# Fitting an antibody to an inhibitor I9 domain

How does an antibody grip a small protein whose hydrophobic side chains lie scattered among charged and polar ones? Covering nonpolar surface usually helps binding, but any polar group buried along with it loses water and needs a new partner. That is the problem posed by this site, mostly loops and strands, on an inhibitor I9 domain-containing protein from leotiomyceta.

The target sequence, which may be one domain of the full protein: MPLYNVTLKQDAPPEELEKAKETAKSQGGTIKHEFSLIKGFTVEYPEDHVGPLQSNDHVHVEEDQEVRTQ

The starting antibody Fv: VH: QVQLQQSGPRLVRPSQTLSLTCAISGDSISSQTAIWSWIRQSPSRGLEWLGRTYLSGRWKDDYAVSVKSRITVNPDTSRNQFTLQLNSVTPEDTALYYCARVRISFTTGELLIYYWGQGTLVTVSS VL: QSALTQPASVSGSPGQSITISCTGTSSDGEYIDYVSWYQQHPDKAPKVLLYETSERSSGVSSRFSGSKSGNTASLTISGLQAEDQADYHCSSQDSDRRSVFGGGTKLTVL

In silico complex, binder last:
């Protein structure tokens, strides 16, 4: 299942990250991990689901990337 | 593909400031998932993490205790690059300097130094 | 300064297996939650071999494996080949999520 990383944009109010978590949950996402260094969380959606939670003025959303040797 | 290109002088006199630049292509310095770091390598100390800058709500930085009084790492969003300044250098600061993009694991929190610059050998001598 | 201890050198003959250790110097174990391993050939930047203690980066041979027991992580290279001759670095994070490195291990293939 795809994992998405959601992080707080520069100068965004901290509460916007909490709102994003609630939106992700309402869309069927499961919060897998919350970070301490970079403020954000990881959410997993059901197979082939790309939730309406997308990057906006307050949060950045991207798919988690696999590590590859170069 | 992310690439990191380093630039800066290779010879610095004792007591001066060492300044290096790391230009980023294939990614934005304002990436919400990246940590931008400086690491150096010498025969006597091996690999040594120096410091980082990253964007998490605001720009943050962390520095190694050993250099914290002399170091600054700055982002430059307009040029998509970040810099290292190390003040009051001595011959002990002679090393191969690397910039790096660090990946954070969003399942474990592990920091992985995934993309490395080409390295800049800086000699501090009279 | 070094929070992680590695042997300075290890050697092996082609076809054999070797293990490089990486041990935290702190008793609390926080420095050895997850370990990454980097390979460095002469005049090259390090490159990632393993992350999260045992996960191989895509494209890394299955001859490379990682494990952890207590406060010691291990990199094992089976079926040694001449191109495995390089420096190997372990890395982890301290309690403030600052990167720390071992002293490095020079592997010689005899």
């Amino acid at each position: 299942m795809p994992l998405y990383n959601v992080t707080l944009k520069q100068d965004a109010p901290p509460e916007e990250l909490e709102k994003a978590k609630e939106t992700a949950k309402s869309q069927g996402g499961t919060i897998k991990h919350e970070f301490s260094l970079i403020k954000g969380f990881t959410v997993e959606y059901p197979e082939d689901h790309v939730g309406p939670l997308q990057s906006n003025d307050h949060v950045h959303v991207e798919e988690d990337q696999e590590v590859r040797t170069q | 593909q992310v690439q990191l290109q380093q630039s800066g002088p290779r010879l610095v006199r004792p007591s001066q400031t060492l300044s290096l630049t790391c230009a980023i292509s294939g990614d934005s310095i304002s990436s919400q998932t990246a940590i931008w770091s400086w690491i150096r390598q010498s025969p006597s100390r091996g690999l040594e993490w120096l410091g980082r800058t990253y964007l998490s709500g605001r720009w943050k930085d962390d520095y190694a205790v050993s250099v914290k009084s002399r170091i600054t790492v700055n982002p430059d969003t307009s040029r998509n690059q970040f810099t290292l300044q190390l003040n009051s250098v001595t011959p002990e600061d002679t090393a191969l300097y690397y910039c790096a993009r660090v990946r954070i694991s969003f399942t474990t929190g592990e920091l992985l130094i995934y993309y490395w610059g080409q390295g800049t050998l800086v000699t501090v001598s009279s | 300064q070094s929070a992680l201890t590695q042997p300075a050198s290890v050697s092996g003959s082609p076809g054999q297996s070797i293990t490089i250790s990486c041990t935290g110097t702190s008793s609390d174990g926080e420095y050895i939650d997850y370990v990454s391993w980097y390979q460095q050939h002469p005049d090259k930047a390090p490159k990632v071999l393993l992350y999260e203690t045992s996960e191989r980066s895509s494209g890394v041979s299955s001859r490379f494996s990682g494990s952890k027991s207590g406060n010691t992580a291990s990199l094992t290279i089976s079926g040694l080949q001449a191109e495995d001759q390089a420096d190997y670095h372990c890395s982890s994070q301290d309690s403030d999520r600052r990167s720390v490195f071992g002293g490095g291990t020079k592997l010689t293939v005899l």

Numbering is sequential along each chain and follows no antibody scheme. Each variant is made from the best design so far, the incumbent, and compared with it. All structures and outcomes here are model predictions, untested by experiment.

## Heavy-chain F106P

What happens when proline replaces a phenylalanine in CDR-H3? Computed binding goes up sharply, and the variant becomes the incumbent.

The model cannot place the starting antibody reliably on the target. With the substitution, heavy-chain P106 nestles against target L3, T42 and D64, and its backbone hydrogen-bonds to T42. Proline's compact ring restricts the backbone and may hold the loop in a shape that fits.

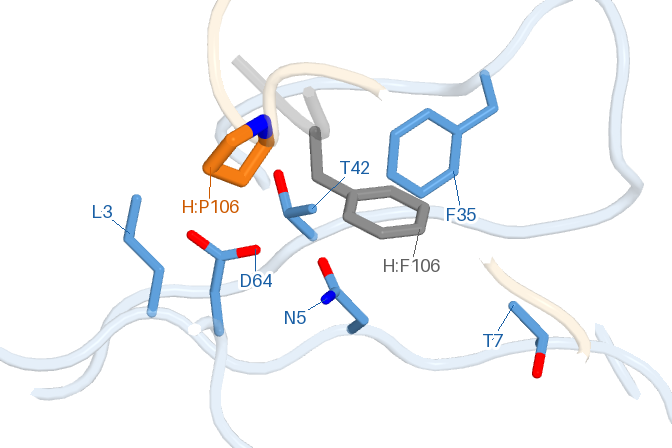
Heavy-chain F106P beside target L3, T42 and D64, with the old side chain gray, the new one orange and target residues blue. Throughout, dashed lines are the polar contacts of just the one model drawn; the text follows the consensus of the predictions, so the two can differ.

## Heavy-chain R103W

Can tryptophan stand in for an arginine in the same loop? The modelled interaction gets weaker, so arginine stays.

Heavy-chain R103 forms a salt bridge with target D64 and leans on V67. Tryptophan keeps the V67 contact but has no charge to offer the aspartate, a likely reason for the decline. Light-chain contacts with target V67 and T69 also disappear.

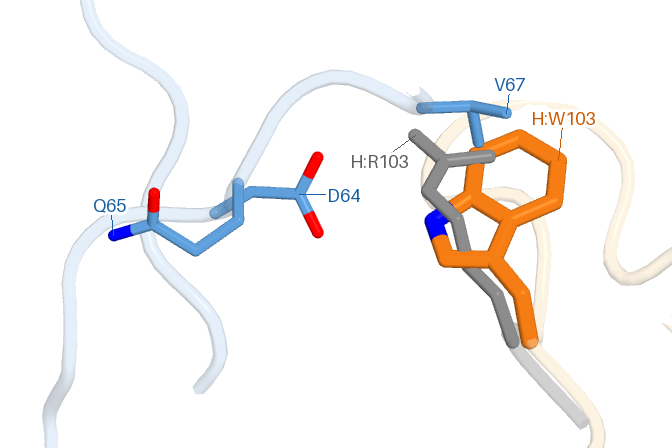
Heavy-chain R103W with target D64, Q65 and V67.

## Heavy-chain G57L

What does leucine do in place of a CDR-H2 glycine? This variant is more likely to bind, by the model, and is carried forward.

Glycine only grazes target Q10 and D11. Leucine reaches target L8, A12 and K39 and makes a backbone-to-backbone hydrogen bond with D11. These gains apparently outweigh the contacts that neighboring heavy-chain S56 loses with target I38 and K39.

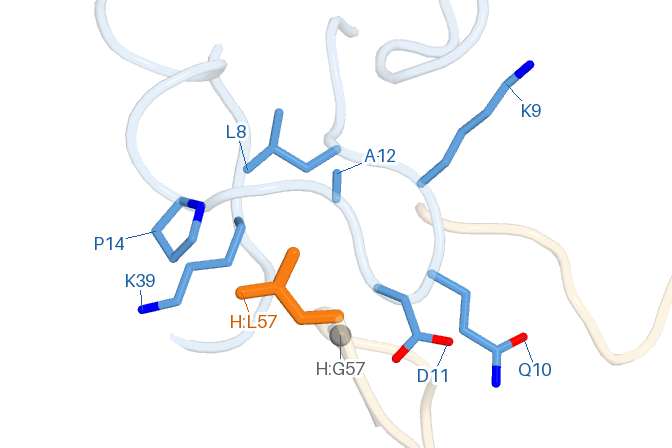
Heavy-chain G57L with target L8, D11, A12 and K39.

## Heavy-chain Y114N

How does a smaller polar residue fare in place of a CDR-H3 tyrosine? The substitution is computed to be unfavorable and is dropped.

The tyrosine lies against target V67, R68 and Q70, hydrogen-bonding to Q70 and the R68 backbone. Asparagine merely brushes Q70. It can form hydrogen bonds too, but probably lacks the reach and surface to span this C-terminal stretch.

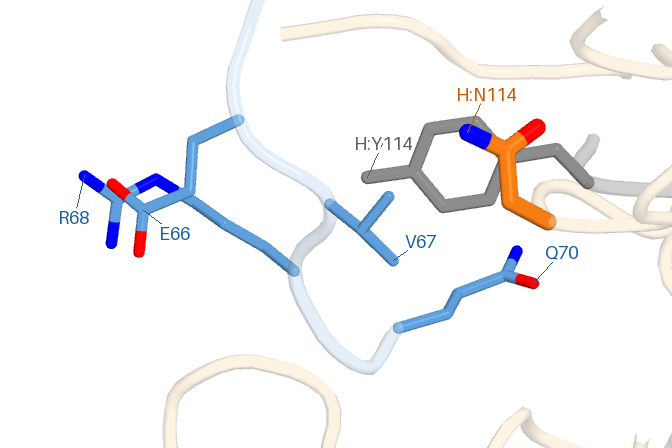
Heavy-chain Y114N with target V67, R68 and Q70.

## Heavy-chain L57W

What if the new CDR-H2 leucine grows into tryptophan? Computed binding is about the same, and the incumbent keeps leucine.

Tryptophan preserves the contacts with target L8 and K39 and the backbone bond to D11. It also reaches P14 and hydrogen-bonds to the A12 backbone, while heavy-chain S56 loses its bond to the backbone of target L37. The extra bulk brings no clear predicted benefit.

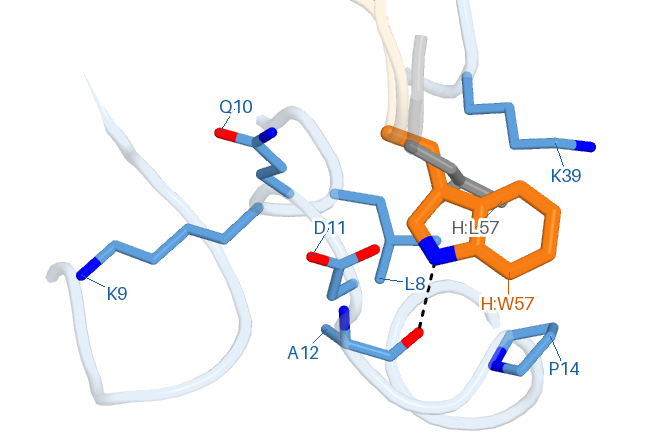
Heavy-chain L57W with target L8, D11, A12, P14 and K39.

## Heavy-chain Y54I

Does it matter whether this CDR-H2 residue is aromatic or aliphatic? Computed binding goes down with isoleucine, so tyrosine remains.

Both side chains touch target L37, so the direct contact does not explain the difference. The cost may lie elsewhere: heavy-chain Q32 loses its hold on target K9 and the T7 backbone.

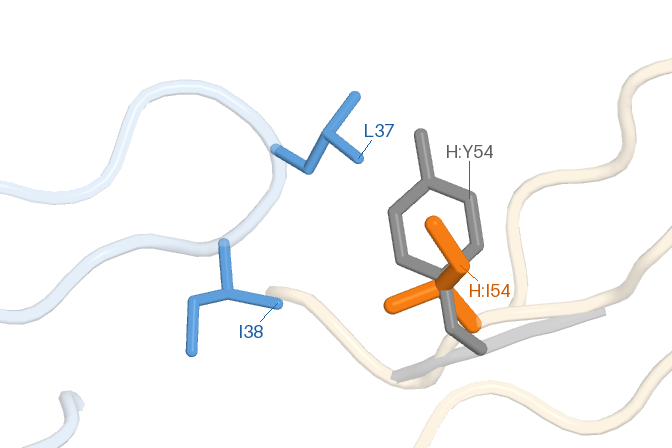
Heavy-chain Y54I with target L37 and I38.

## Light-chain S57P

How does CDR-L2 respond to proline in place of serine? The modelled interaction gets stronger, making this the new incumbent.

Serine rests against target R68 and T69, whereas proline sits against V67 and R68. Its nonpolar ring plausibly suits the valine and may steady the antibody loop. The gain comes even though heavy-chain L112 loses contact with target V67.

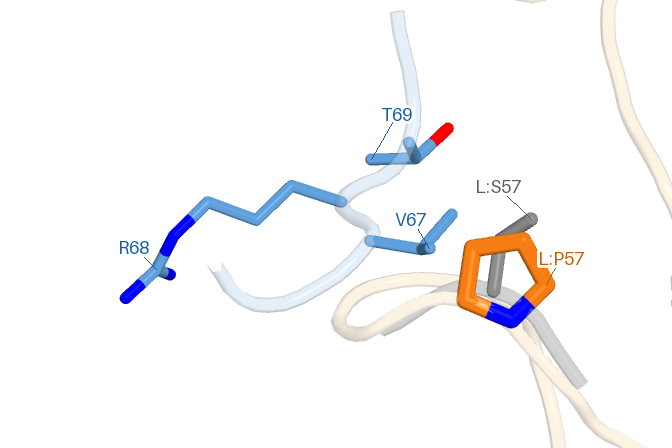
Light-chain S57P with target V67, R68 and T69.

## Light-chain Y51V

What follows when a nearby framework tyrosine becomes valine? The variant is far less likely to bind, by the model, and is set aside.

Light-chain Y51 contacts target V67, and with valine there the complex has no dependable predicted arrangement. The large ring may both cover V67 and support the surrounding antibody loops, though an uncertain structure cannot confirm this.

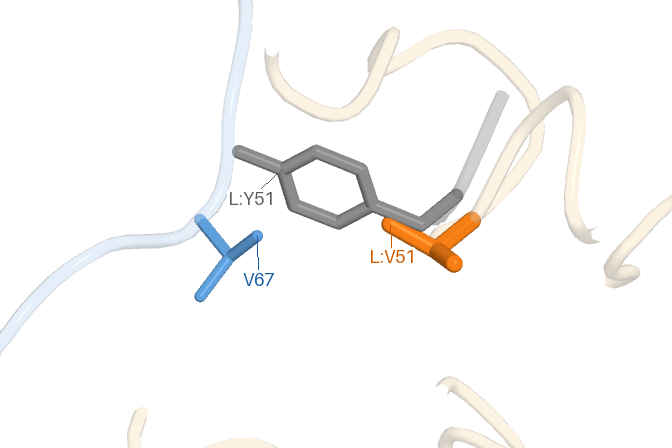
Light-chain Y51V with target V67.

## Heavy-chain L57N

Can polar asparagine take the place of the CDR-H2 leucine? The modelled interaction is essentially unchanged, and leucine is retained.

Asparagine still touches target L8 and keeps the backbone bond to D11. It trades leucine's packing against A12 and K39 for hydrogen bonds to the K9 and A12 backbones. Leucine, tryptophan and asparagine all share the L8 and D11 interactions that glycine lacks, suggesting that these matter more than hydrophobicity.

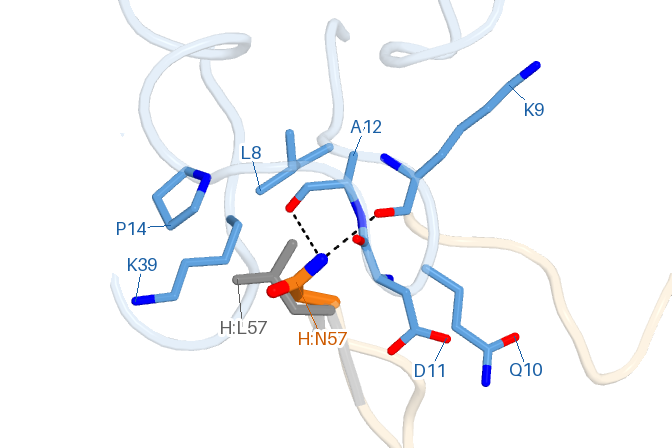
Heavy-chain L57N with target L8, K9, D11 and A12.

## Light-chain P57R

What is the effect of exchanging the CDR-L2 proline for arginine? Computed binding goes down steeply, so proline stays.

Proline's contacts with target V67 and R68 vanish, and arginine finds no lasting partner. Heavy-chain Q32 also loses contacts along target T7, L8 and K9. Losing the ring's close fit may unsettle the wider interface.

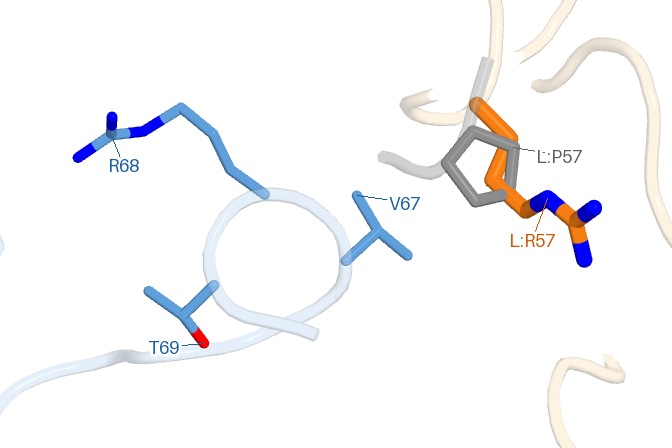
Light-chain P57R with target V67, R68 and T69.

## Heavy-chain R52L

How does leucine compare with arginine at this CDR-H2 position? It is computed to be strongly unfavorable, and the incumbent stands.

Arginine only skims target L37, and leucine makes no consistent target contact. So small a direct change does not explain so large an effect. Arginine may help organize the antibody's loops, since heavy-chain Q32 and L55 lose contact with target K9 and Q10, respectively.

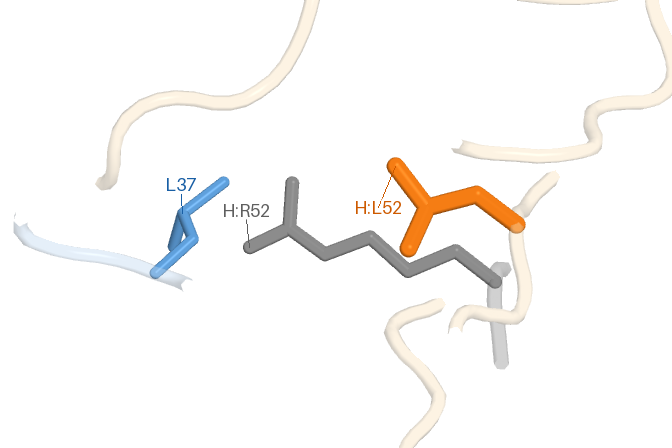
Heavy-chain R52L with target L37.

## Light-chain P57N

What about a small, neutral replacement for the CDR-L2 proline? With asparagine, the modelled interaction gets much weaker, and proline is kept.

Like arginine, asparagine gives up target V67 and R68 without settling against anything else. Because both fare poorly, the missing proline is a likelier cause than arginine's charge or length.

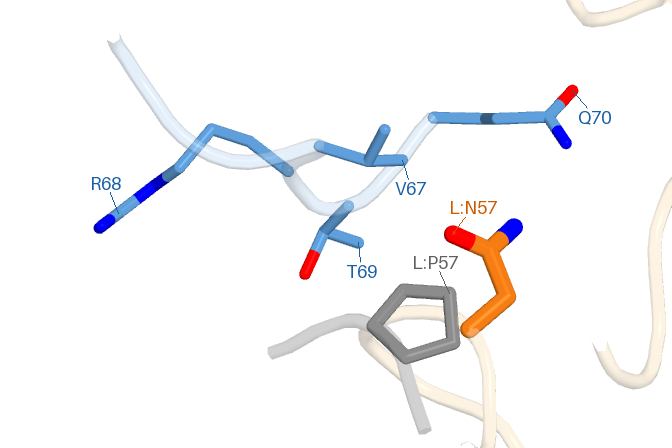
Light-chain P57N with target V67, R68, T69 and Q70.

## Heavy-chain T33W

What changes when a CDR-H1 threonine becomes tryptophan? By the model, the variant is much less likely to bind, so threonine remains.

Threonine touches target N5 and hydrogen-bonds to E62. Tryptophan spreads across N5, T7 and I38 but forfeits the E62 bond, and adjacent heavy-chain Q32 loses its hydrogen bonds to target T7 and L8. Broader coverage seems a poor trade for this polar network.

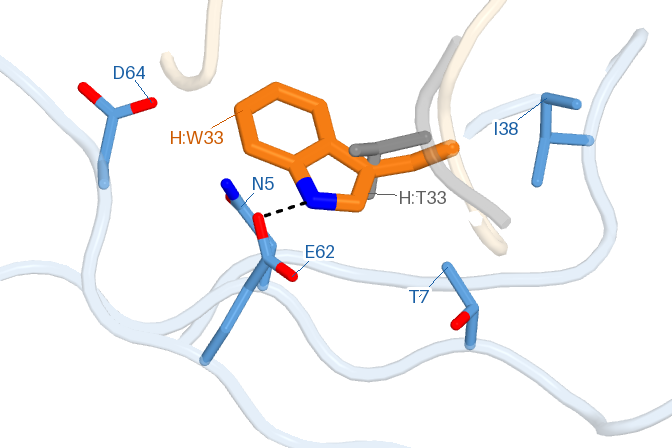
Heavy-chain T33W with target N5, T7, I38 and E62.

## Heavy-chain Y115W

Does a larger aromatic ring make a difference at the end of CDR-H3? Computed binding holds roughly level, and the incumbent keeps tyrosine.

Either ring rests against target Q70, and contacts elsewhere are unchanged. Tryptophan appears to do the same job as tyrosine.

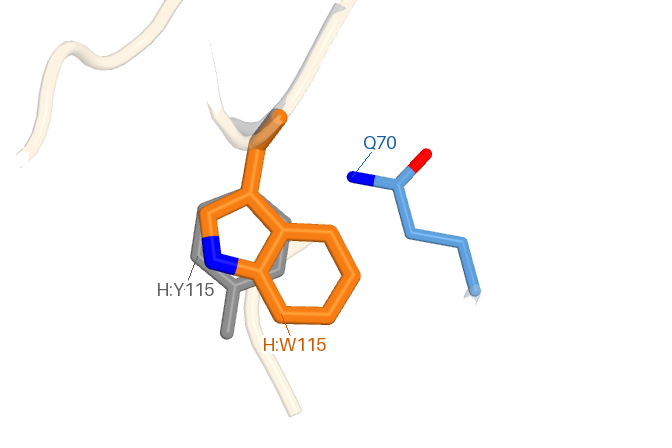
Heavy-chain Y115W with target Q70.

## Heavy-chain P106M

How does flexible methionine compare with the CDR-H3 proline? The substitution is computed to be highly unfavorable and is not kept.

Methionine retains the contacts with target T42 and D64, including the hydrogen bond to T42, but touches N5 instead of L3. That modest shift does not readily explain the large drop. With phenylalanine also far behind, proline's shape and backbone constraint probably count for more than nonpolar surface alone.

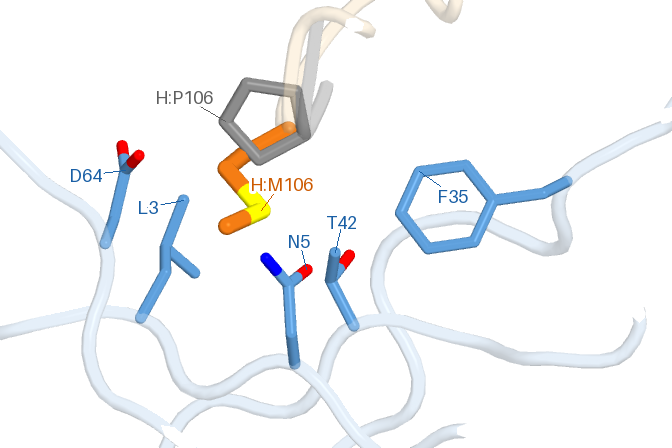
Heavy-chain P106M with target L3, N5, T42 and D64.

## The resulting design

The best design combines heavy-chain F106P and G57L with light-chain S57P. It has a confidently predicted interface and is far more likely to bind than the start, by the model.

Its sequence: VH: QVQLQQSGPRLVRPSQTLSLTCAISGDSISSQTAIWSWIRQSPSRGLEWLGRTYLSLRWKDDYAVSVKSRITVNPDTSRNQFTLQLNSVTPEDTALYYCARVRISPTTGELLIYYWGQGTLVTVSS VL: QSALTQPASVSGSPGQSITISCTGTSSDGEYIDYVSWYQQHPDKAPKVLLYETSERPSGVSSRFSGSKSGNTASLTISGLQAEDQADYHCSSQDSDRRSVFGGGTKLTVL

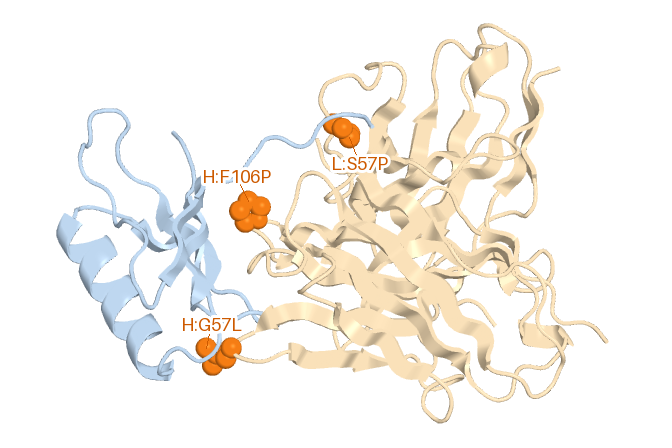
The whole final complex, with the target pale blue, the antibody pale orange and side chains that differ from the start as orange spheres.

## What this target wants from a binder

The predictions favor proline at heavy-chain 106, against target L3, T42 and D64, and at light-chain 57, against target V67 and R68. Around the target's C-terminal stretch, they favor tyrosines at light-chain 51 and heavy-chain 114, plus a positive charge at heavy-chain 103 to pair with target D64.

Heavy-chain 33 is best kept small and able to hydrogen-bond to target E62. Near target L37, the model prefers heavy-chain R52 and Y54 to the aliphatic replacements tried. There is more freedom at heavy-chain 57, where quite different residues can reach target L8 and bond to the D11 backbone, and at heavy-chain 115, where tyrosine or tryptophan serves.

The predictions argue against replacing either proline, shrinking the tyrosines around target V67, or trading a salt bridge or hydrogen-bond network for bulk. They also caution against treating a residue as expendable just because it hardly meets the target.